Mutating an antibody Fv against a bacterial mRNA interferase

Target, mRNA interferase: MDIPERGEIWLTEFDPAVGTEIKKTRPALVISNNIANSSGSKVTVVPLTSRIKKLPIVVIVQPDRENNLQGTSLIRVPDICTFDKIRLKKKLGKLNQGYMDEVDVRLKIHLAL

Starting Fv, with VH and VL each numbered sequentially: VH: QVQLVQSGAEVKKPGSSVKVSCKASGGTFDLYEFSWVRQAPGQGLEWMGWIFPKTGSTNYAQKFQGRVIITADESSNTAYMELNSLKSEDTAVYYCAKEEGEEDEEEGEVRFPNALIWGQGTMVTVSS VL: DIVLTQTPLSLPVSLGDQASISCRSSQSVLNEFGENDLHWYLQKPGQSPKLLIYKVSNRYSGVPDRFSGSGSGTDFTLKISRVEAEDLGVYFCSQKGPGGIYTFGAGTKLELK

This is the structural model for those sequences.
Amino acid sequence: MDIPERGEIWLTEFDPAVGTEIKKTRPALVISNNIANSSGSKVTVVPLTSRIKKLPIVVIVQPDRENNLQGTSLIRVPDICTFDKIRLKKKLGKLNQGYMDEVDVRLKIHLAL
Amino acid sequence: QVQLVQSGAEVKKPGSSVKVSCKASGGTFDLYEFSWVRQAPGQGLEWMGWIFPKTGSTNYAQKFQGRVIITADESSNTAYMELNSLKSEDTAVYYCAKEEGEEDEEEGEVRFPNALIWGQGTMVTVSS
Amino acid sequence: DIVLTQTPLSLPVSLGDQASISCRSSQSVLNEFGENDLHWYLQKPGQSPKLLIYKVSNRYSGVPDRFSGSGSGTDFTLKISRVEAEDLGVYFCSQKGPGGIYTFGAGTKLELK
Repeated sequence: MDIPERGEIWLTEFDPAVGTEIKKTRPALVISNNIANSSGSKVTVVPLTSRIKKLPIVVIVQPDRENNLQGTSLIRVPDICTFDKIRLKKKLGKLNQGYMDEVDVRLKIHLAL
Repeated sequence: QVQLVQSGAEVKKPGSSVKVSCKASGGTFDLYEFSWVRQAPGQGLEWMGWIFPKTGSTNYAQKFQGRVIITADESSNTAYMELNSLKSEDTAVYYCAKEEGEEDEEEGEVRFPNALIWGQGTMVTVSS
Repeated sequence: DIVLTQTPLSLPVSLGDQASISCRSSQSVLNEFGENDLHWYLQKPGQSPKLLIYKVSNRYSGVPDRFSGSGSGTDFTLKISRVEAEDLGVYFCSQKGPGGIYTFGAGTKLELK
């Protein structure tokens, strides 16, 4: 299994499983640094959604050959989650640097850094 | 309730260019991709490319790369497709199409579109 | 690119017949949000395509309940329970695949015997 790297988009299980309930699986962007990503059981991600809402701290991503998305998505930068790596099921692609720069700006704003 | 209205039919000579417009009303113009699709007489549908108006980002089908230019004007809610170096085989009806969103009443969100709503089409005839 | 293969290419019917149209994809049309992004359009003579069914089985607003869609993975079916004169025309399936590339089936012409 590959170690998740910053800027990669992974199909990720967000909800805990309860009995026979269907788990929600959504794309998520890895935002934790690669030292952290390689050294423990956890990664920090932000979810993607196909639902477009005017929010001040989001990034809209168009599909391309690097990210391998099928449709336009919205990166919900404020919805920061730290998960065990086992929730990351499949690598979809990688966000290009232009989009990562936008994400970086929104992270700083959201976190007041 | 998205409505797409295209410019009128055109007759062109080989080697020239055509620019077709598509004005949107209703829905959210700049949040969704505008696609251009053509249909030659008696033939199927052929995707040419799309534009995401908010950023100006485009994606062109390989067949049309280098001949097609897709643009958008947010102030007029209008998308444009320009096809250069016209040949007789470019004779077709040219459609603009926009993805339609589903509104989630509880969240006030628009789900990202999964299907296309089509304009009325623009006949472009290329003949000498 | 995902190839969509429709069968039959021509479907002669009598009014009141049940009709069934197949669309098969060269690979799964399941997107990163767990949805089968396969859609059906009707193009009547001299008109633009009109959306009938989106995401396999959801009827678009104003579409009669005699239209139904089903399938998953790579095999999809559009059914018309009782063909009416206004149903005549060419039916297309479509999908948007990885990298944001649209493809269409070649069409099925529903016509009177």

All structures and binding effects described here were computed, and none was measured.

The first mutant was VL F33I, in CDR-L1, where the phenylalanine had packed against target R26, P27, L48, T49 and S50. Predicted affinity fell sharply. The isoleucine only grazed target L11, T25, R26 and P27, the pose shifted, and CDR-H3 lost contacts with target R51, I52 and K53. A broad ring probably covered this mostly strand surface better than a short, branched side chain could.

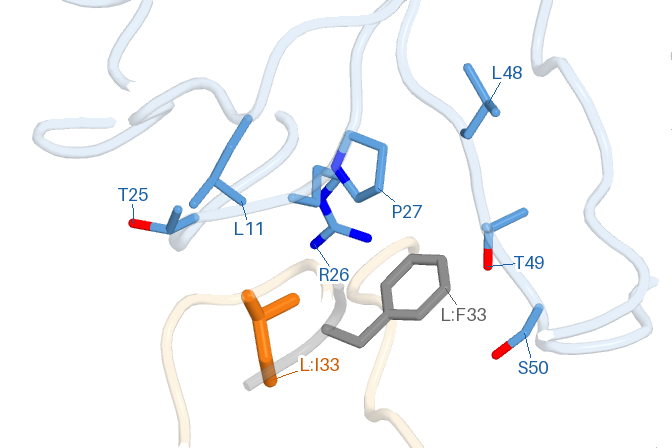
VL F33I near target P27 and L48 to S50, with the old side chain gray, the new one orange and target residues blue. The close-ups each come from a single predicted structure, whose polar contacts are dashed; the text counts only contacts that most of the models share.

VL G97E replaced a CDR-L3 glycine that lay at the edge of contact with target L69 and Q70. The modelled interaction got weaker. The glutamate made no closer contact, although VH N59 gained a hydrogen bond to target R65. The contacts did not explain the decline.

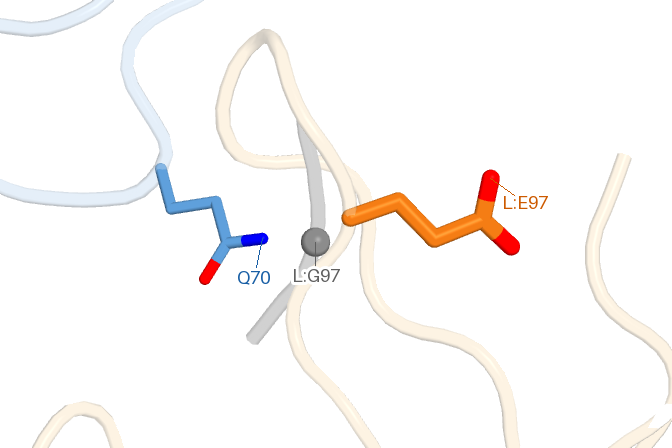
VL G97E beside target Q70.

Next door, VL P98Y removed a proline that had rested against target Q70. This lowered predicted affinity. The tyrosine packed on target N68 instead, which may have been a poor exchange for the Q70 contact and the rigidity that proline gives a loop.

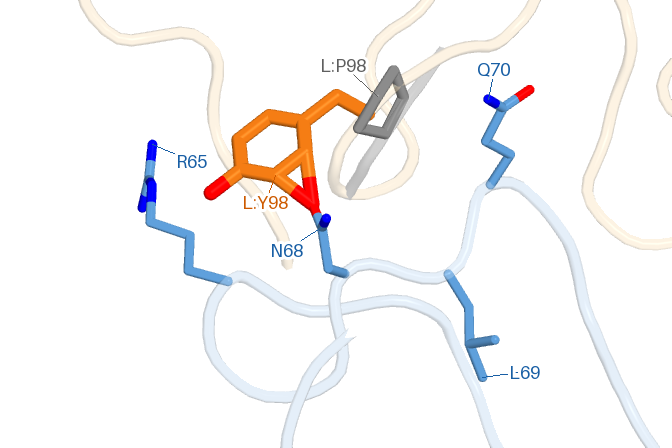
VL P98Y with target R65, N68, L69 and Q70.

In CDR-H2, VH S57N changed a serine that sat against target Q62. Predicted affinity held steady, and the mutation was not kept. The asparagine hydrogen-bonded to target Q62 and Y99, and VH R111 was no longer near the like charge of target R51. New hydrogen bonds can add little when they merely replace bonds to water, as may have happened here.

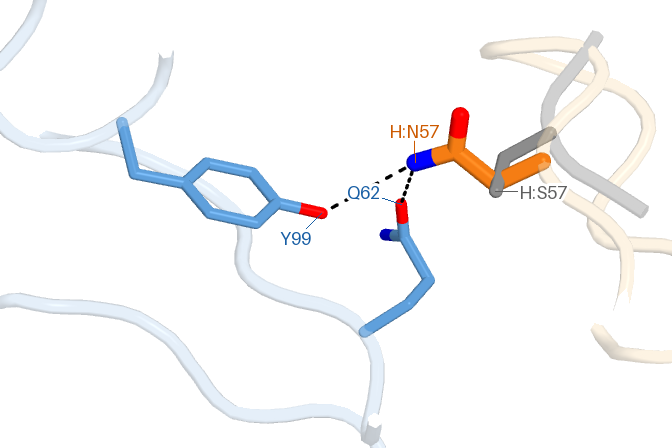
VH S57N with target Q62 and Y99.

VH F112N altered a CDR-H3 residue that had packed on target S50, I52 and T72 and shared a backbone hydrogen bond with S50. The modelled interaction was about as strong as before, so the phenylalanine stayed. The asparagine only brushed target S50, G71 and T72. However, VH L31 and Y32 gained contacts with target T72, and VL K96 bonded to the backbone of target Q70, possibly making up the loss.

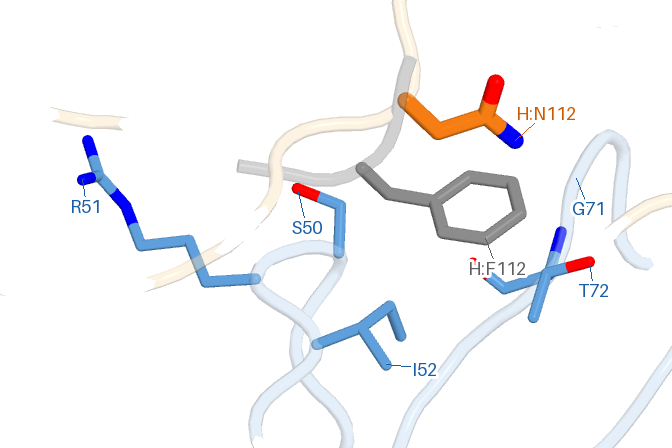
VH F112N with target S50 to I52, G71 and T72.

VL G99W put a large ring on a CDR-L3 glycine whose backbone was hydrogen-bonded to that of target L69. Predicted affinity fell. The bond survived and the tryptophan packed on target R65, so no lost contact accounted for the result. The bulk may have strained the closely paired loops.

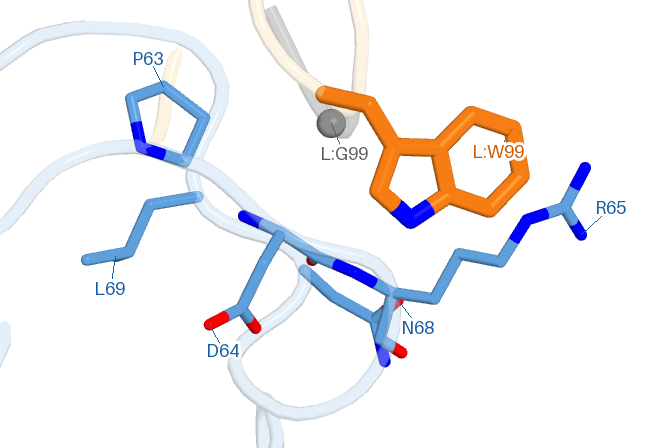
VL G99W beside target R65 and L69.

VL K96F exchanged a CDR-L3 lysine that made only glancing contact with target Q70 and G71. The modelled interaction became much weaker. The mutant could not be placed on the target with confidence, leaving the cause uncertain. The lysine may have supported the shape of its loop in a way that a rigid ring could not.

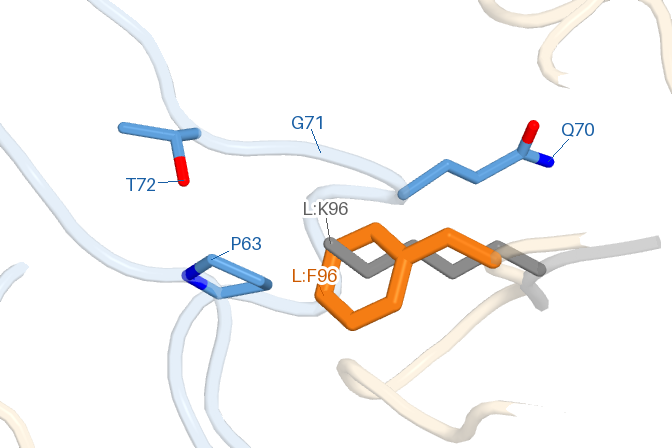
VL K96F with target P63 and Q70 to T72.

With VL G99E, the glycine bonded to the target L69 backbone became an acid. Predicted affinity dropped. The glutamate held no consistent contact with the target, and VL P98 came off target Q70, although VH L31 gained a backbone hydrogen bond to target Q62. As with tryptophan, a long side chain seemed hard to accommodate, and nearby target D64 may also have repelled the charge.

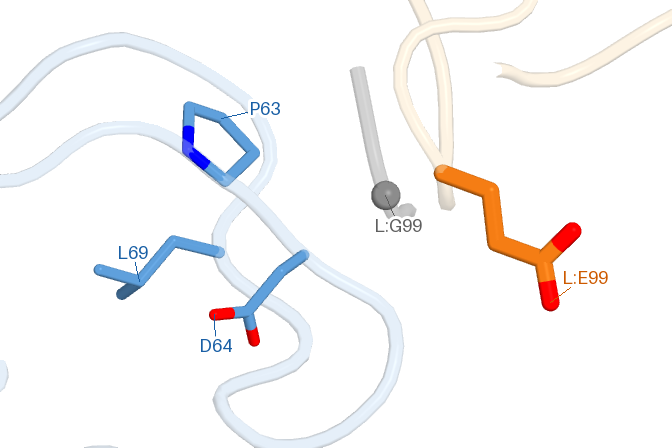
VL G99E with target P63, D64 and L69.

VH E33H, in CDR-H1, replaced a glutamate that had hydrogen-bonded to target T72. Predicted affinity rose, and this mutant became the working design. The histidine kept the T72 bond, added one to target Q62 and packed on target P63. Its ring can both hydrogen-bond and lie flat against a proline, which probably suited this partly polar patch. Elsewhere, VH F112 left target I52, and VH K54 came close to target K54, a like charge.

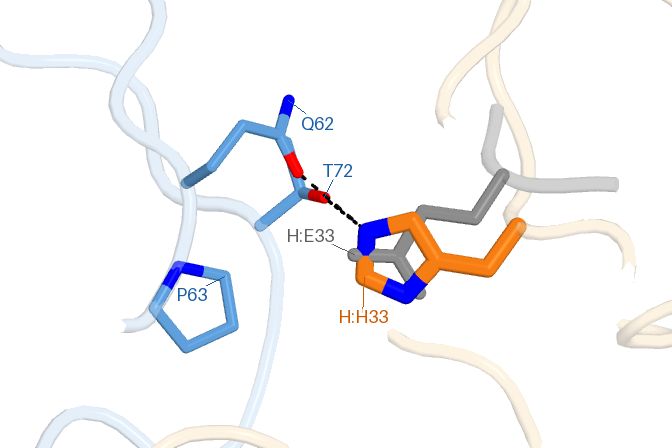
VH E33H with target Q62, P63 and T72.

On that background, VL G99A added just a methyl group to the glycine paired with target L69. The modelled interaction barely changed, and the working design kept its glycine. The alanine preserved the backbone bond and packed on target D64 and R65. There appeared to be room for a small side chain, but no reward for it.

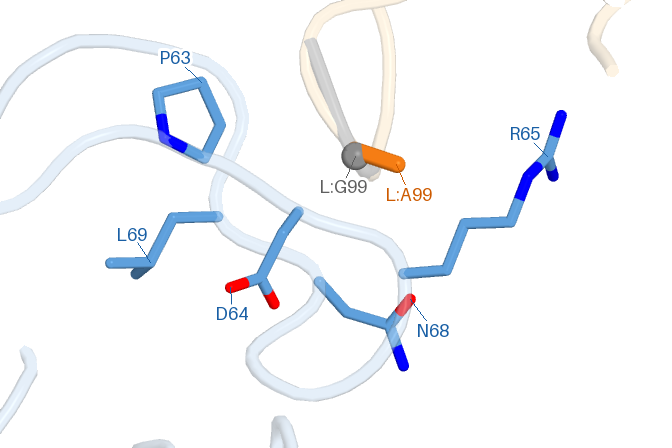
VL G99A beside target D64, R65 and L69.

VH F52Q took away a CDR-H2 ring that had packed on target I60, Q62 and T72. The modelled interaction weakened. The glutamine retained only Q62. VH F112 regained target I52 but lost S50 and G71, while the VH Y60 backbone bonded to target R65. A flexible amide was probably a poor cover for the hydrophobic target I60.

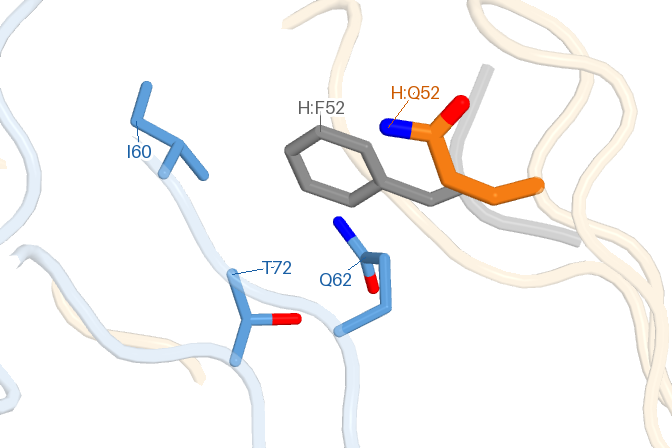
VH F52Q with target I60, Q62 and T72.

In CDR-H3, VH V110R changed a valine that had both packed on target I52 and bonded to its backbone. Predicted affinity stayed roughly level, and the mutation was set aside. The arginine only skimmed target S50, R51 and I52, and the salt bridge from VH D104 to target R51 disappeared. Perhaps in compensation, VH K54 and R111 no longer sat near the like charges of target K54 and R51, respectively.

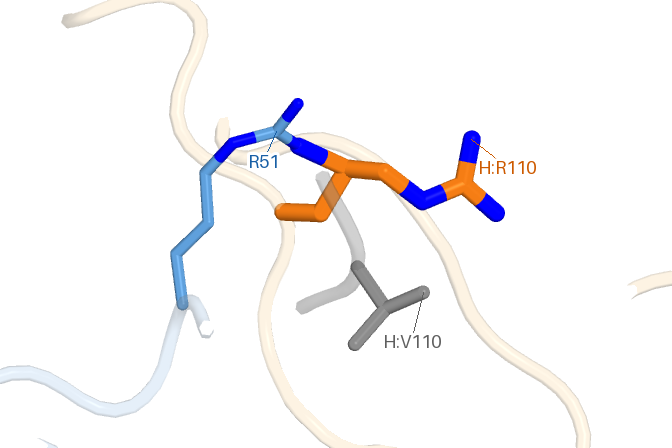
VH V110R near target R51, with the old binder laid onto the new pose.

VH K54Y replaced the CDR-H2 lysine that lay close to target K54. Predicted affinity rose greatly, and the mutation joined VH E33H in the working design. The tyrosine packed on target K54 and I60. VH D30 formed a salt bridge with target K54, VH L31 packed on the same lysine, and VL D1 paired with target R65, while VH D104 lost its bridge to target R51. The likely explanation was that one change both relieved a repulsion and laid a ring against the nonpolar parts of lysine and isoleucine.

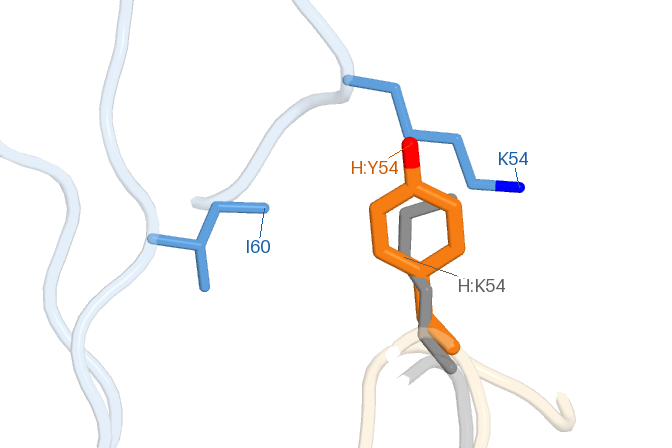
VH K54Y with target K54 and I60.

VL F33I was then tried in this new working design, where the phenylalanine lay on target P27, L48, T49 and S50. The modelled interaction got weaker. The isoleucine found no stable contact with the target. The penalty was smaller than before, but both backgrounds suggested that this patch needed the reach of the ring.

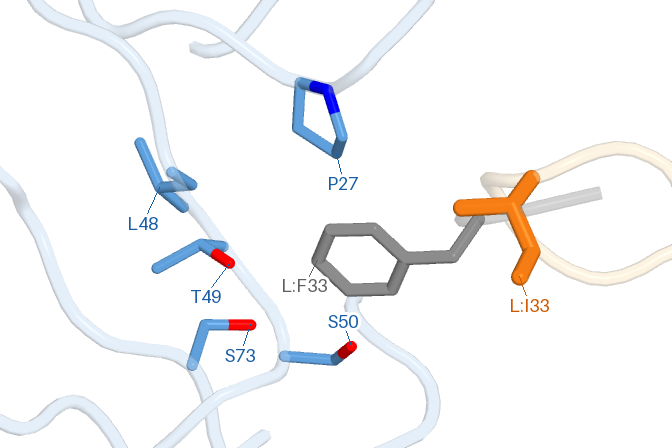
VL F33I with target P27, L48 to S50 and S73.

VL G100P changed another CDR-L3 glycine with a backbone hydrogen bond to target L69. Predicted affinity fell steeply. The proline packed on target P63 and Q70, but the bond was gone. VH W50 also lost target Q62, VL L30 lost its bond to target Q70, and VL P98 left target N68. Proline has no amide hydrogen to donate and restricts the backbone, either of which could have undone the loop pairing.

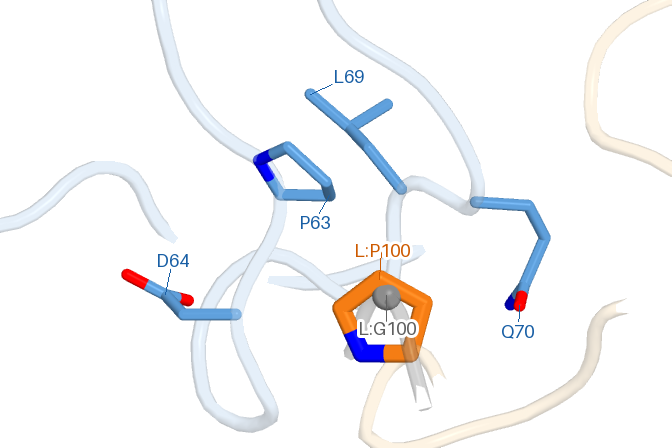
VL G100P with target P63, D64, L69 and Q70.

VL G99L placed a branched side chain on the neighbouring glycine, also bonded to the target L69 backbone. The modelled interaction got far weaker. Like alanine, leucine kept that bond and packed on target D64 and R65. Yet VH E109 lost its salt bridge to target R51 and VH V110 lost its hold on target I52, which VH L31 now touched. The extra bulk may have nudged the whole Fv, though size alone did not explain why leucine fared so poorly.

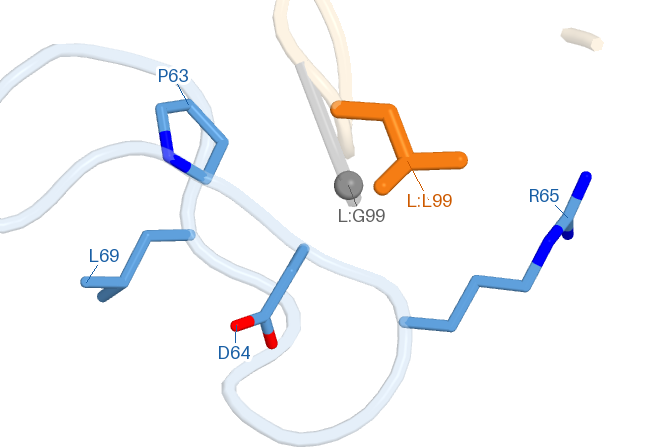
VL G99L with target P63 to R65 and L69.

VL L30N swapped a CDR-L1 leucine whose backbone hydrogen-bonded to target Q70. Predicted affinity was essentially unchanged, and the leucine was retained. The asparagine made the same bond, suggesting that the side chain mattered little to this main-chain contact.

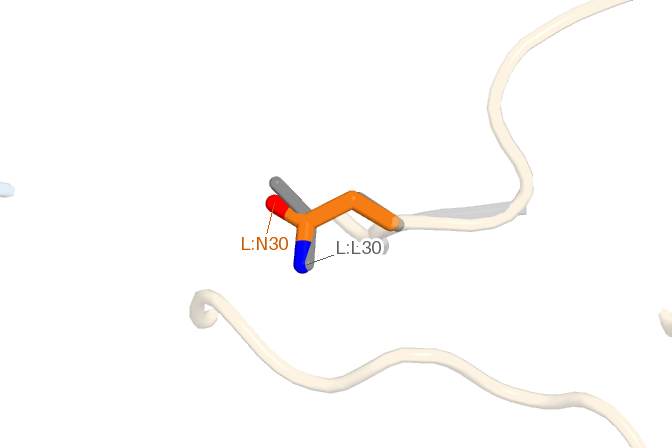
VL L30N, with no target residue close enough to be drawn.

The best design overall carried VH E33H and VH K54Y. Its predicted affinity was far above that of the starting Fv, and its interface was modelled with confidence.

Final Fv: VH: QVQLVQSGAEVKKPGSSVKVSCKASGGTFDLYHFSWVRQAPGQGLEWMGWIFPYTGSTNYAQKFQGRVIITADESSNTAYMELNSLKSEDTAVYYCAKEEGEEDEEEGEVRFPNALIWGQGTMVTVSS VL: DIVLTQTPLSLPVSLGDQASISCRSSQSVLNEFGENDLHWYLQKPGQSPKLLIYKVSNRYSGVPDRFSGSGSGTDFTLKISRVEAEDLGVYFCSQKGPGGIYTFGAGTKLELK

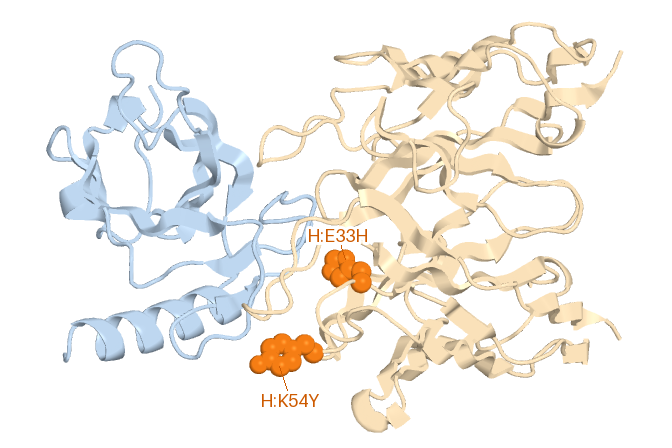
The whole final complex, with the target pale blue, the Fv pale orange and side chains that differ from the start as orange spheres.

For this target, the predictions favored rings at several anchor positions. These were phenylalanine at VL 33 over target P27 and L48 to S50, phenylalanine at VH 52 over target I60, and histidine at VH 33, bonding to target Q62 and T72 while packing on P63. Facing target K54, they preferred tyrosine at VH 54, with the acidic VH D30 nearby, to another positive charge.

Along the target loop from N68 to G71, the predictions favored a compact CDR-L3 able to pair backbones with L69: glycine at VL 97 and 100, proline at VL 98, and glycine or alanine at VL 99, with lysine kept at VL 96. They argued against large side chains at VL 99, proline at VL 100, and trading the rings at VL 33 or VH 52 for isoleucine or glutamine. CDR-H3 lay along target S50 to K53, but VH 110 and 112 each tolerated a very different residue, and asparagine was neutral at VH 57 and VL 30. Added contacts alone were no guarantee of higher predicted affinity.